A binder for this site on a CopY family transcriptional regulator from Actinomycetes faces a mixed chemical problem. The surface combines threonines, whose hydroxyls need partners when buried, with exposed nonpolar side chains and flexible, positively charged arginines. Covering it means displacing water from the greasy parts without leaving the polar groups stranded.

The target sequence is: MLSALGRAPGPVTAGWVQEHLGAELAYTTVMTILTRLQAKGAVTRERQGRCFVWLAVSDEAGLAALRMRRVLEGETDRGAVLARFVTGLSAGDETLLRGLMAAADPEQEA

The starting design, a helical minibinder of 94 residues, is: SEPDYDRLMEQYFGYVEQQARNLDVIDDNPGLDPAVVAAKVAEVERRGDEAWEVIAILQGDERPDPAIMALAERKLGAFRDAVNANDRYLRENA

Computed backbone of the complex, before any changes:
């Protein structure tokens, strides 16, 4: 399943996936598998008109970052969560994060 | 007719999402009777495919035949019942 989505030219329908898996799986079977993968963060789902389109998360770092973002988005007090996350960082990770944030700052990068 | 199609699609995907959760519960509970679990899953997949086959006929149809709409609703009902039977089994035995 994921290898087929990884080779897709972009977001695809469950019908596309069914066809590219040899077309021996029933549509509901493909949909259930995709839905489980989406719940695990391995694929993303978007509604496009009357159907859903699916896209594999492209790499391990991207998958981890998506999972982190989803955790933060589920919180009412995002500032409190971020403060505790930063406080818990290792010295190495804190240094790396500061560098990454400095590189992304529009005033410093302009 | 467009709201009717959207309602049928929303129902179908909602039952798929419920069954995805059922499958996660099954995977987390290897002590469940594998023959019973396999039969429940197979029934859900069969009823889901029967419902999808009818819904797919309607996908491009601006004036769906009322008989086809009624069939889609009956097939969705059977799909729902299979998903709920699986959920009930898991709640009682997992």
């Amino acid at each position: 399943m994921l290898s087929a989505l990884g080779r897709a030219p972009g977001p695809v329908t469950a019908g596309w996936v069914q066809e590219h898996l040899g077309a021996e799986l029933a549509y509901t079977t493909v949909m259930t598998i995709l839905t489980r993968l989406q719940a695990k963060g391995a694929v993303t789902r978007e509604r496009q008109g009357r159907c859903f389109v699916w896209l594999a998360v492209s790499d391990e770092a991207g998958l981890a970052a998506l999972r982190m973002r989803r955790v933060l988005e589920g919180e009412t007090d995002r500032g409190a969560v971020l403060a505790r996350f930063v406080t818990g960082l290792s010295a190495g990770d804190e240094t790396l994060l500061r560098g990454l944030m400095a590189a992304a700052d529009p005033e410093q990068e302009a | 007719s467009e709201p009717d199609y959207d309602r049928l699609m929303e129902q179908y995907f909602g039952y798929v999402e419920q069954q995805a959760r059922n499958l996660d519960v099954i995977d987390d509970n290897p002590g469940l009777d594998p023959a019973v679990v396999a039969a429940k899953v197979a029934e859900v997949e069969r009823r889901g495919d029967e419902a999808w086959e009818v819904i797919a006929i309607l996908q491009g149809d601006e004036r769906p035949d009322p008989a086809i709409m009624a069939l889609a609703e009956r097939k969705l009902g059977a799909f729902r019942d299979a998903v709920n039977a699986n959920d009930r089994y898991l709640r009682e035995n997992a």

All structures and effects on binding described here are inferred by computation, and none is measured.

At the start, the binder's first helix lies across target Met31, Thr35 and Phe52 and presents acidic side chains to the surrounding arginines. Its second helix meets target Tyr27 and Thr28. Each candidate is compared with the parent sequence, meaning the best design so far, and substitutions are always in the binder.

The first candidate changes Leu23 to Lys and Asp49 to Gln, and it ranks lower. In the parent, Leu23 rests against target Thr32 and Arg36, while Asp49 touches target Ala26 and hydrogen-bonds to Thr28. The candidate cannot be placed reliably on the target, so its contacts are unknown. A positive charge beside Arg36 and the loss of a carboxylate at Thr28 are both plausible costs, and the pair cannot be separated.

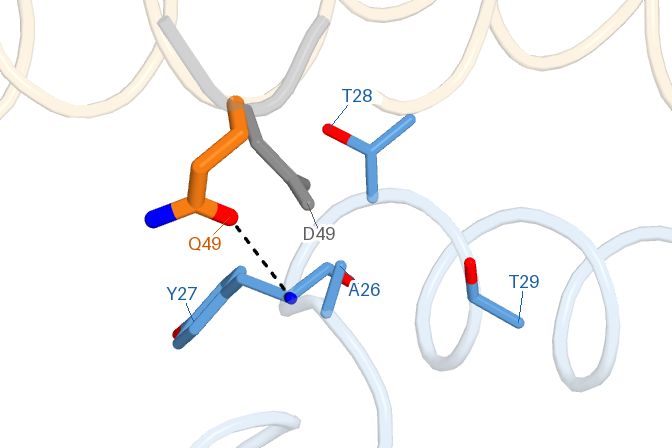
Binder Asp49 to Gln, with the old side chain gray, the new one orange, and target Ala26, Tyr27, Thr28 and Thr29 blue. The close-ups each come from a single predicted structure, whose polar contacts are dashed; the text goes by what most predictions agree on, which may be fewer bonds.

Changing Gly48 to Thr lowers the ranking. The glycine backbone hydrogen-bonds to target Thr28, whereas the new threonine presses against that residue. Binder Tyr12 also loses its contacts with target Tyr27 and Thr28, and binder Val16 leaves target Met31. Some new packing appears elsewhere, but the losses suggest that a side chain here disturbs how the helices sit.

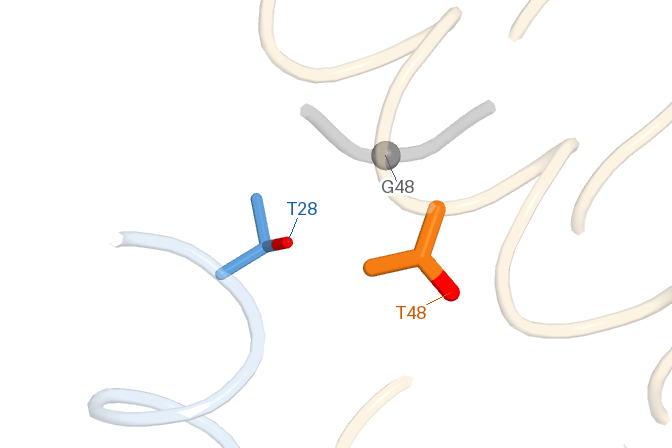
Binder Gly48 to Thr beside target Thr28.

With Leu23 to Met, the candidate ranks higher and becomes the parent sequence. Leucine touches target Thr32 and Arg36, while methionine keeps only Arg36, and binder Glu45 gains contact with target Ala26. An unbranched, flexible side chain may fit more easily along the hydrocarbon part of the arginine, although the contacts alone do not explain the gain.

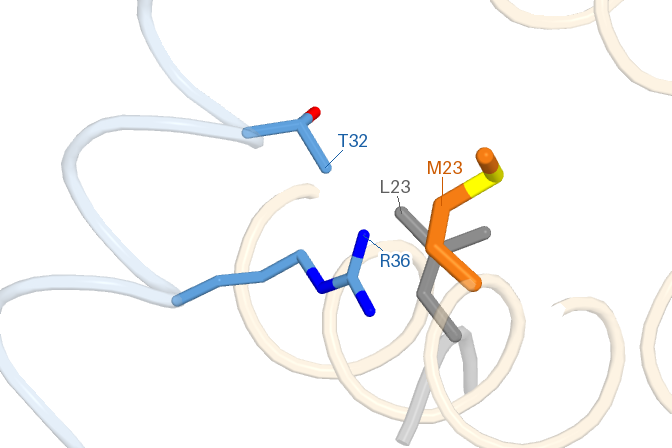
Binder Leu23 to Met with target Thr32 and Arg36.

Glu45 to Val, in the second helix, ranks higher and is carried forward. The glutamate lies against target Ala26 and Thr29 and hydrogen-bonds to the latter. Valine only grazes this patch, and the backbone bond from binder Gly48 to target Thr28 disappears. One reading is that partly burying the carboxylate costs more in lost hydration than its hydrogen bond repays.

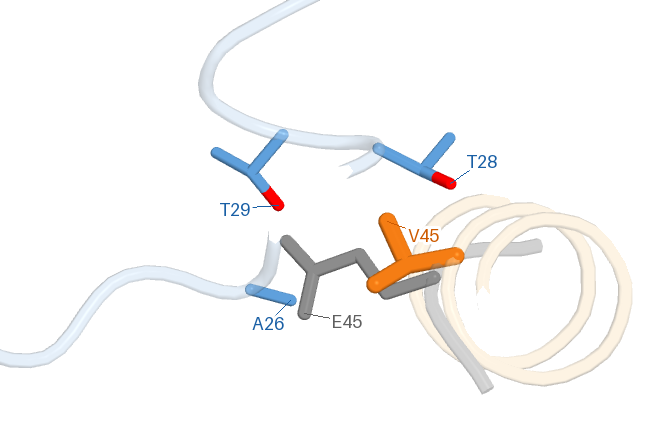
Binder Glu45 to Val near target Ala26, Thr28 and Thr29.

Pairing Trp52 to Met with Gln in place of Asp61 leaves the ranking about level, so the parent stays. Methionine takes over the tryptophan's packing against target Tyr27. In the binder's loop, Gln61 makes a backbone hydrogen bond to target Arg50, which Asp61 scarcely reaches. A salt bridge to target Arg47 appears while that to target Arg45 is lost, so gains and losses may cancel.

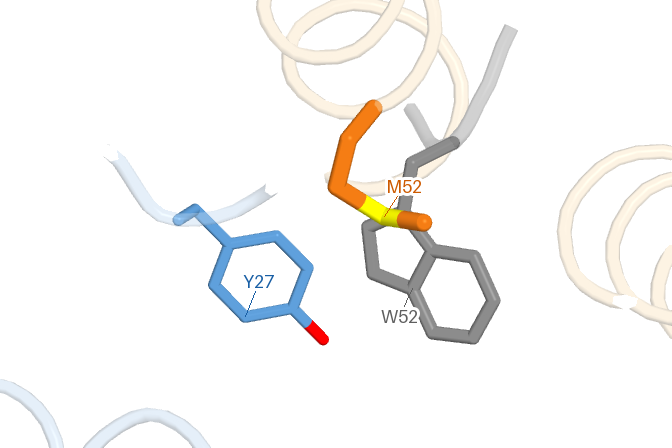
Binder Trp52 to Met beside target Tyr27.

A candidate carrying Asp27 to Glu and Asp49 to Trp ranks far lower. In the parent, Asp27 forms a salt bridge with target Arg36, and Asp49 hydrogen-bonds to the target backbone at Tyr27 and Thr28. No dependable arrangement emerges for the new complex. Glutamate preserves the charge, whereas a bulky indole cannot accept hydrogen bonds as a carboxylate does, so position 49 is the likelier cause, though it is not isolated here.

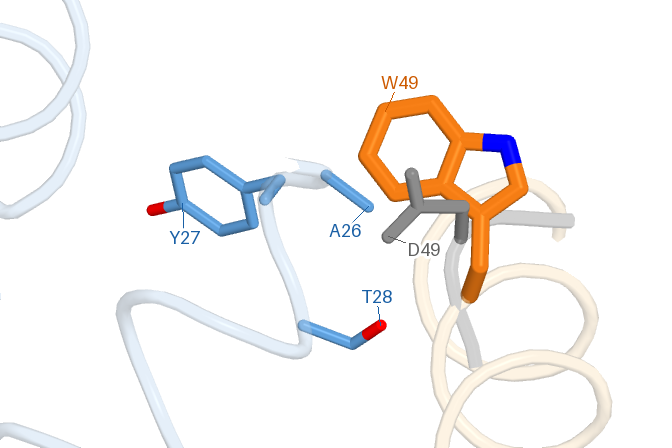
Binder Asp49 to Trp with target Ala26, Tyr27 and Thr28.

Trp52 to Val makes little difference to the ranking and is not kept. The much smaller valine still reaches target Tyr27, and binder Glu10 gains a salt bridge with target Arg47. The large surface of the indole therefore seems dispensable here.

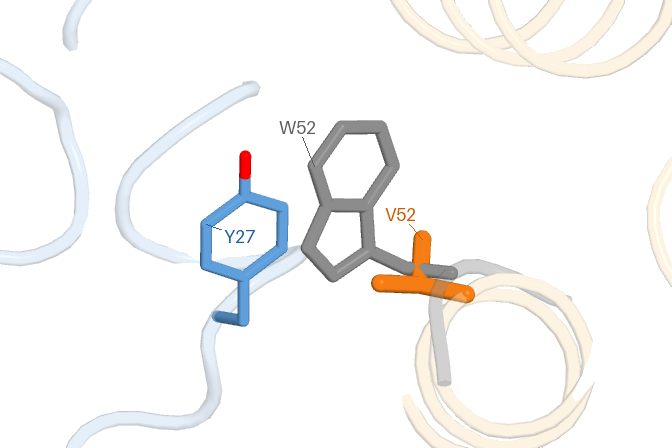
Binder Trp52 to Val next to target Tyr27.

Together, Trp52 to His and Asp61 to Gln rank higher, and both enter the parent sequence. Histidine keeps the packing against target Tyr27, the Gln61 backbone bonds to target Arg50, and binder Gln59 settles against target Arg50 and Cys51. Meanwhile, binder Tyr12 lets go of target Tyr27 and Thr28, and binder Glu17 loses its bridge to target Arg45. This candidate differs from the earlier Met52 version only at position 52, so histidine is favored over methionine when Gln61 is present, perhaps because a compact, polar ring suits the tyrosine. The share owed to Gln61 remains unknown.

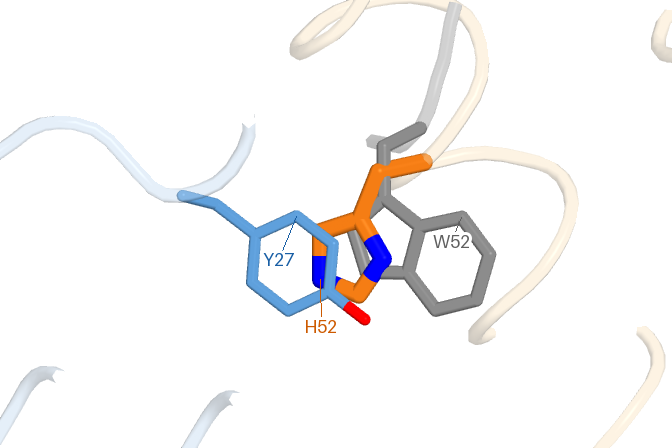
Binder Trp52 to His alongside target Tyr27.

The ranking falls with Asp27 to Gly. The salt bridge to target Arg36 disappears, glycine makes no lasting contact, and binder Gln59 and Pro64 lose contacts around target Arg50. Charge need not be the explanation, since glycine also makes the backbone more flexible and may weaken this part of the first helix.

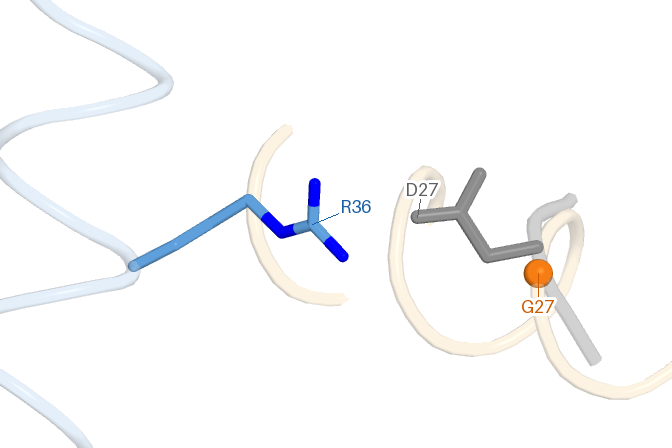
Binder Asp27 to Gly near target Arg36.

Introducing Tyr5 to Trp and Met9 to Trp gives a candidate that ranks lower. Trp5 still lies against target Arg50 but lacks the tyrosine's hydrogen bond to its backbone. Trp9 supplies such a bond and retains the methionine's contact with target Phe52. However, binder Leu58 loses its bond to Arg50 and binder Gln59 loses its packing there, suggesting that the added bulk crowds the end of the second helix. Either substitution could be responsible.

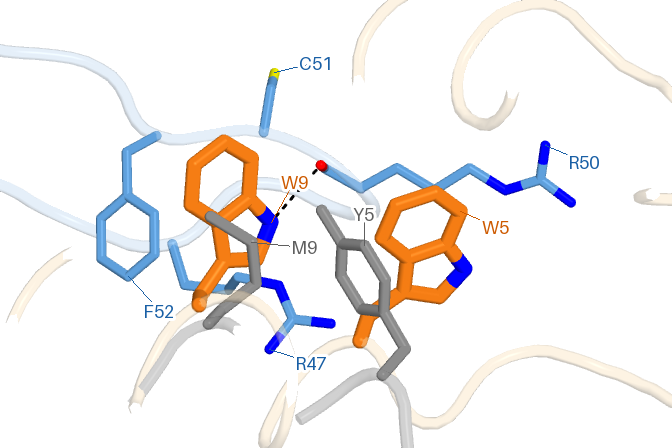
Binder Tyr5 to Trp and Met9 to Trp among target Arg47, Arg50, Cys51 and Phe52.

Asp27 to Leu ranks on a par with the parent, which is retained. Leucine gives up the salt bridge and only brushes target Arg36, and binder Met23 also loses contact with that arginine. Leucine and glycine both remove the charge, yet only glycine lowers the ranking. Supporting the helix may thus matter more here than the ion pair.

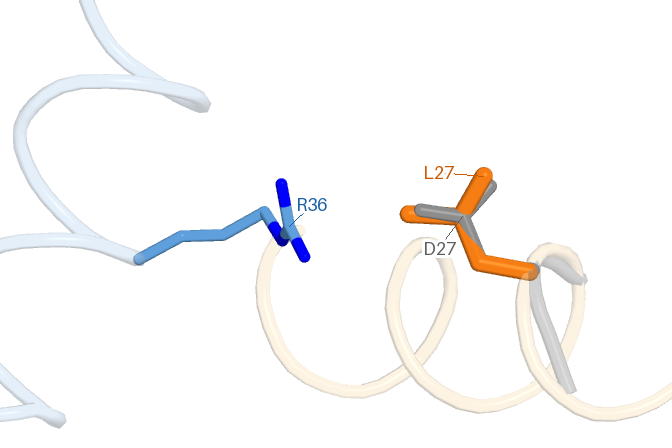
Binder Asp27 to Leu beside target Arg36.

After Gly48 to Gln, the design ranks far lower. Glycine sits at the very edge of contact with target Thr28, and glutamine packs directly against it. Binder Asp49 loses its backbone hydrogen bond to that threonine, and binder Tyr12 and Val16 come away from target Met31. Taken with the Thr48 result, this suggests that the missing side chain is what lets the proteins approach closely.

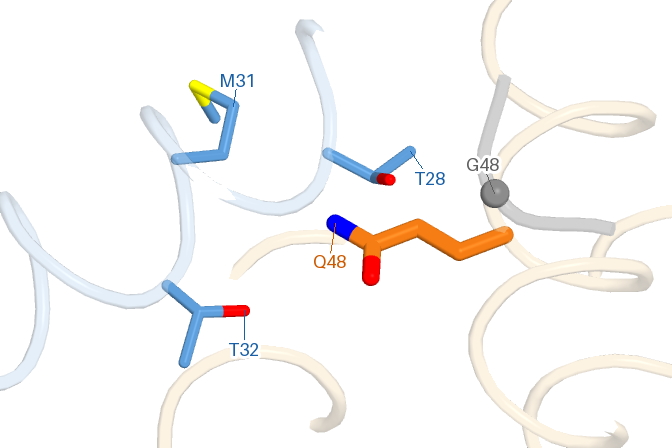
Binder Gly48 to Gln with target Thr28, Met31 and Thr32.

His52 to Arg ranks lower than the parent. Arginine preserves the packing against target Tyr27 and even adds a hydrogen bond to it. Elsewhere, binder Met9 leaves target Phe52, and binder Leu58 and Gln59 lose hydrogen bonds to target Arg50. The long, charged side chain may buy its local bond at the expense of the wider fit.

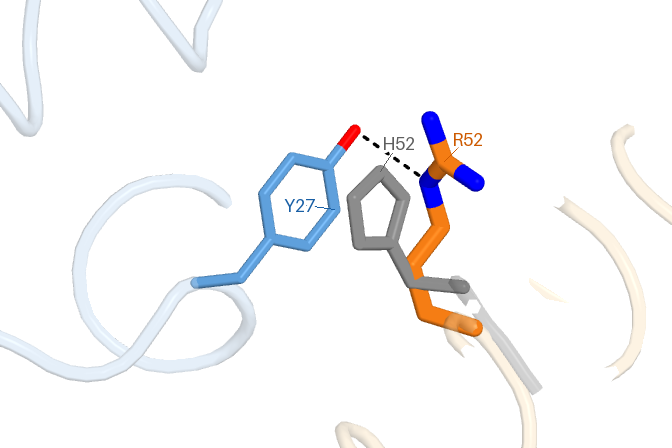
Binder His52 to Arg next to target Tyr27.

The substitution His52 to Pro sends the ranking far lower. Proline still touches target Tyr27, but backbone bonds to target Arg50 shift from binder Leu58 and Gln61 to Gln59. Proline has no amide hydrogen for helical bonding and its ring restricts the backbone, so distortion of the second helix is a likely cause.

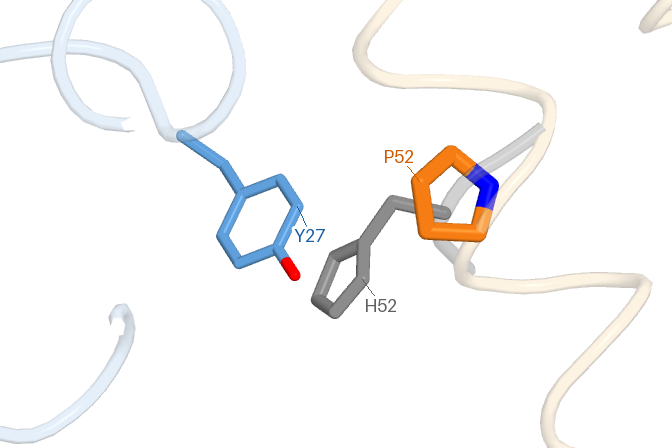
Binder His52 to Pro beside target Tyr27.

With Asp49 to Gly, the candidate ranks lower. The binder's backbone hydrogen bond to target Thr28 survives, but the bonds from the carboxylate to that threonine's side chain and backbone are gone. This single substitution supports a role for the aspartate, as the earlier pairs suggest, although glycine's flexibility may add to the cost.

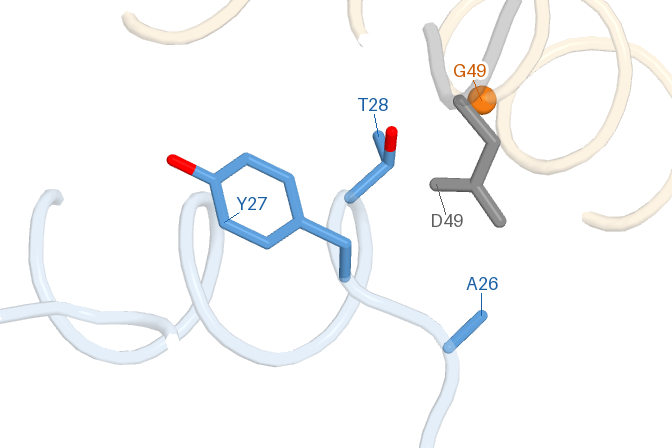
Binder Asp49 to Gly near target Ala26, Tyr27 and Thr28.

Combining Asp6 to Thr with Asp24 to Glu lowers the ranking. Thr6 touches target Arg47 but cannot replace the aspartate's salt bridge, and binder Glu2 loses its bridge to target Arg50. Glu24 keeps the pairing with target Arg36 and also reaches target Lys40. The losses near the start of the first helix may outweigh that addition, but neither substitution is tested alone.

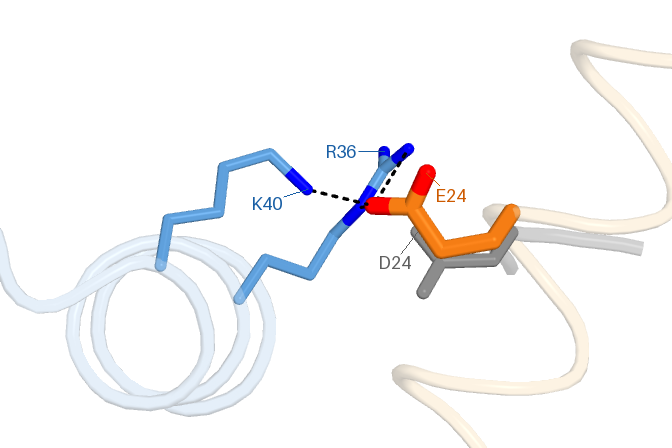
Binder Asp24 to Glu with target Arg36 and Lys40.

Shortening Gln19 to Asn yields a lower-ranked candidate. Glutamine hardly meets target Thr32, whereas asparagine hydrogen-bonds to it. Farther away, binder Glu62 and Pro64 lose contact with target Arg50. Asparagine is a poorer helix former, and its shorter reach may shift the binder, either of which could outweigh the new bond.

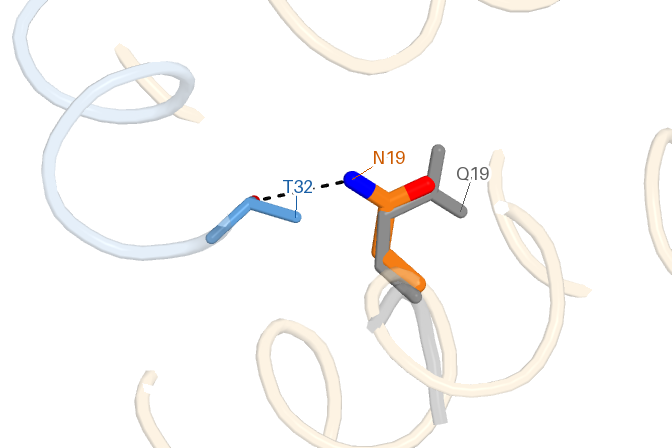
Binder Gln19 to Asn beside target Thr32.

Tyr5 to Phe leaves the ranking essentially unchanged, and tyrosine is kept. Removing the hydroxyl eliminates the hydrogen bond to the backbone of target Arg50, while the ring still lies against that residue. The aromatic packing appears to be the more useful part of this contact.

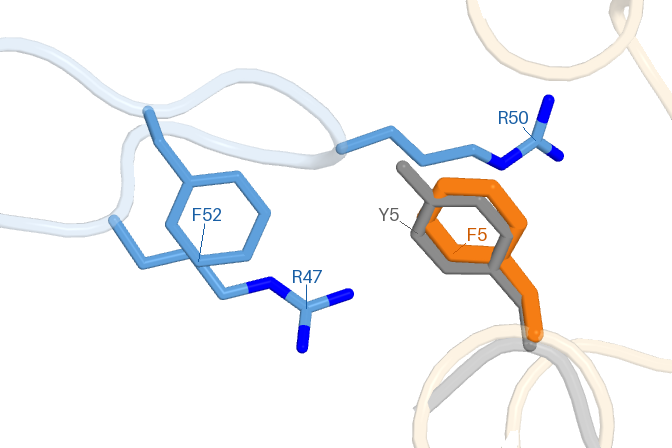
Binder Tyr5 to Phe among target Arg47, Arg50 and Phe52.

The best design overall carries Leu23 to Met, Glu45 to Val, Trp52 to His and Asp61 to Gln. It ranks far higher than the start, and its interface is predicted with confidence.

Its sequence is: SEPDYDRLMEQYFGYVEQQARNMDVIDDNPGLDPAVVAAKVAEVVRRGDEAHEVIAILQGQERPDPAIMALAERKLGAFRDAVNANDRYLRENA

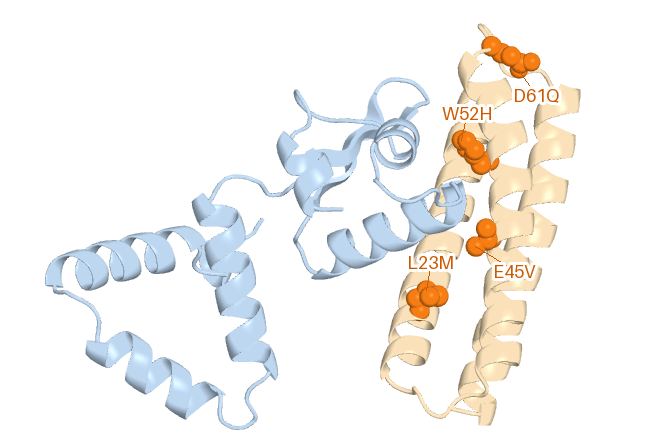
The whole final complex, with the target pale blue, the binder pale orange and the side chains that differ from the start shown as orange spheres.

Against this target, the predictions favor a close approach of the binder's second helix to target Tyr27 and Thr28. That calls for glycine at binder position 48, a hydrogen-bonding aspartate at 49, and a small nonpolar valine in preference to glutamate at 45. Position 52 tolerates several side chains that pack against the tyrosine, with histidine doing best in the company of Gln61.

Along the first helix, the favored design covers target Met31, Thr35 and Phe52 with binder Met9, Tyr12, Phe13, Val16 and Ala20. Binder Met23 lies along target Arg36, and binder Asp6 and Asp24 pair with target Arg47 and Arg36, respectively, while binder position 27 accepts aspartate or leucine. Target Arg50 is held between a tyrosine or phenylalanine ring at binder position 5 and the binder's segment from Leu58 to Pro64.

In the binder, the predictions disfavor added bulk at 48, loss of the aspartate at 49, proline or arginine at 52, glycine at 27, asparagine at 19, and tryptophans at both 5 and 9. They favor keeping the helices intact and the overall fit undisturbed over adding any one hydrogen bond or salt bridge.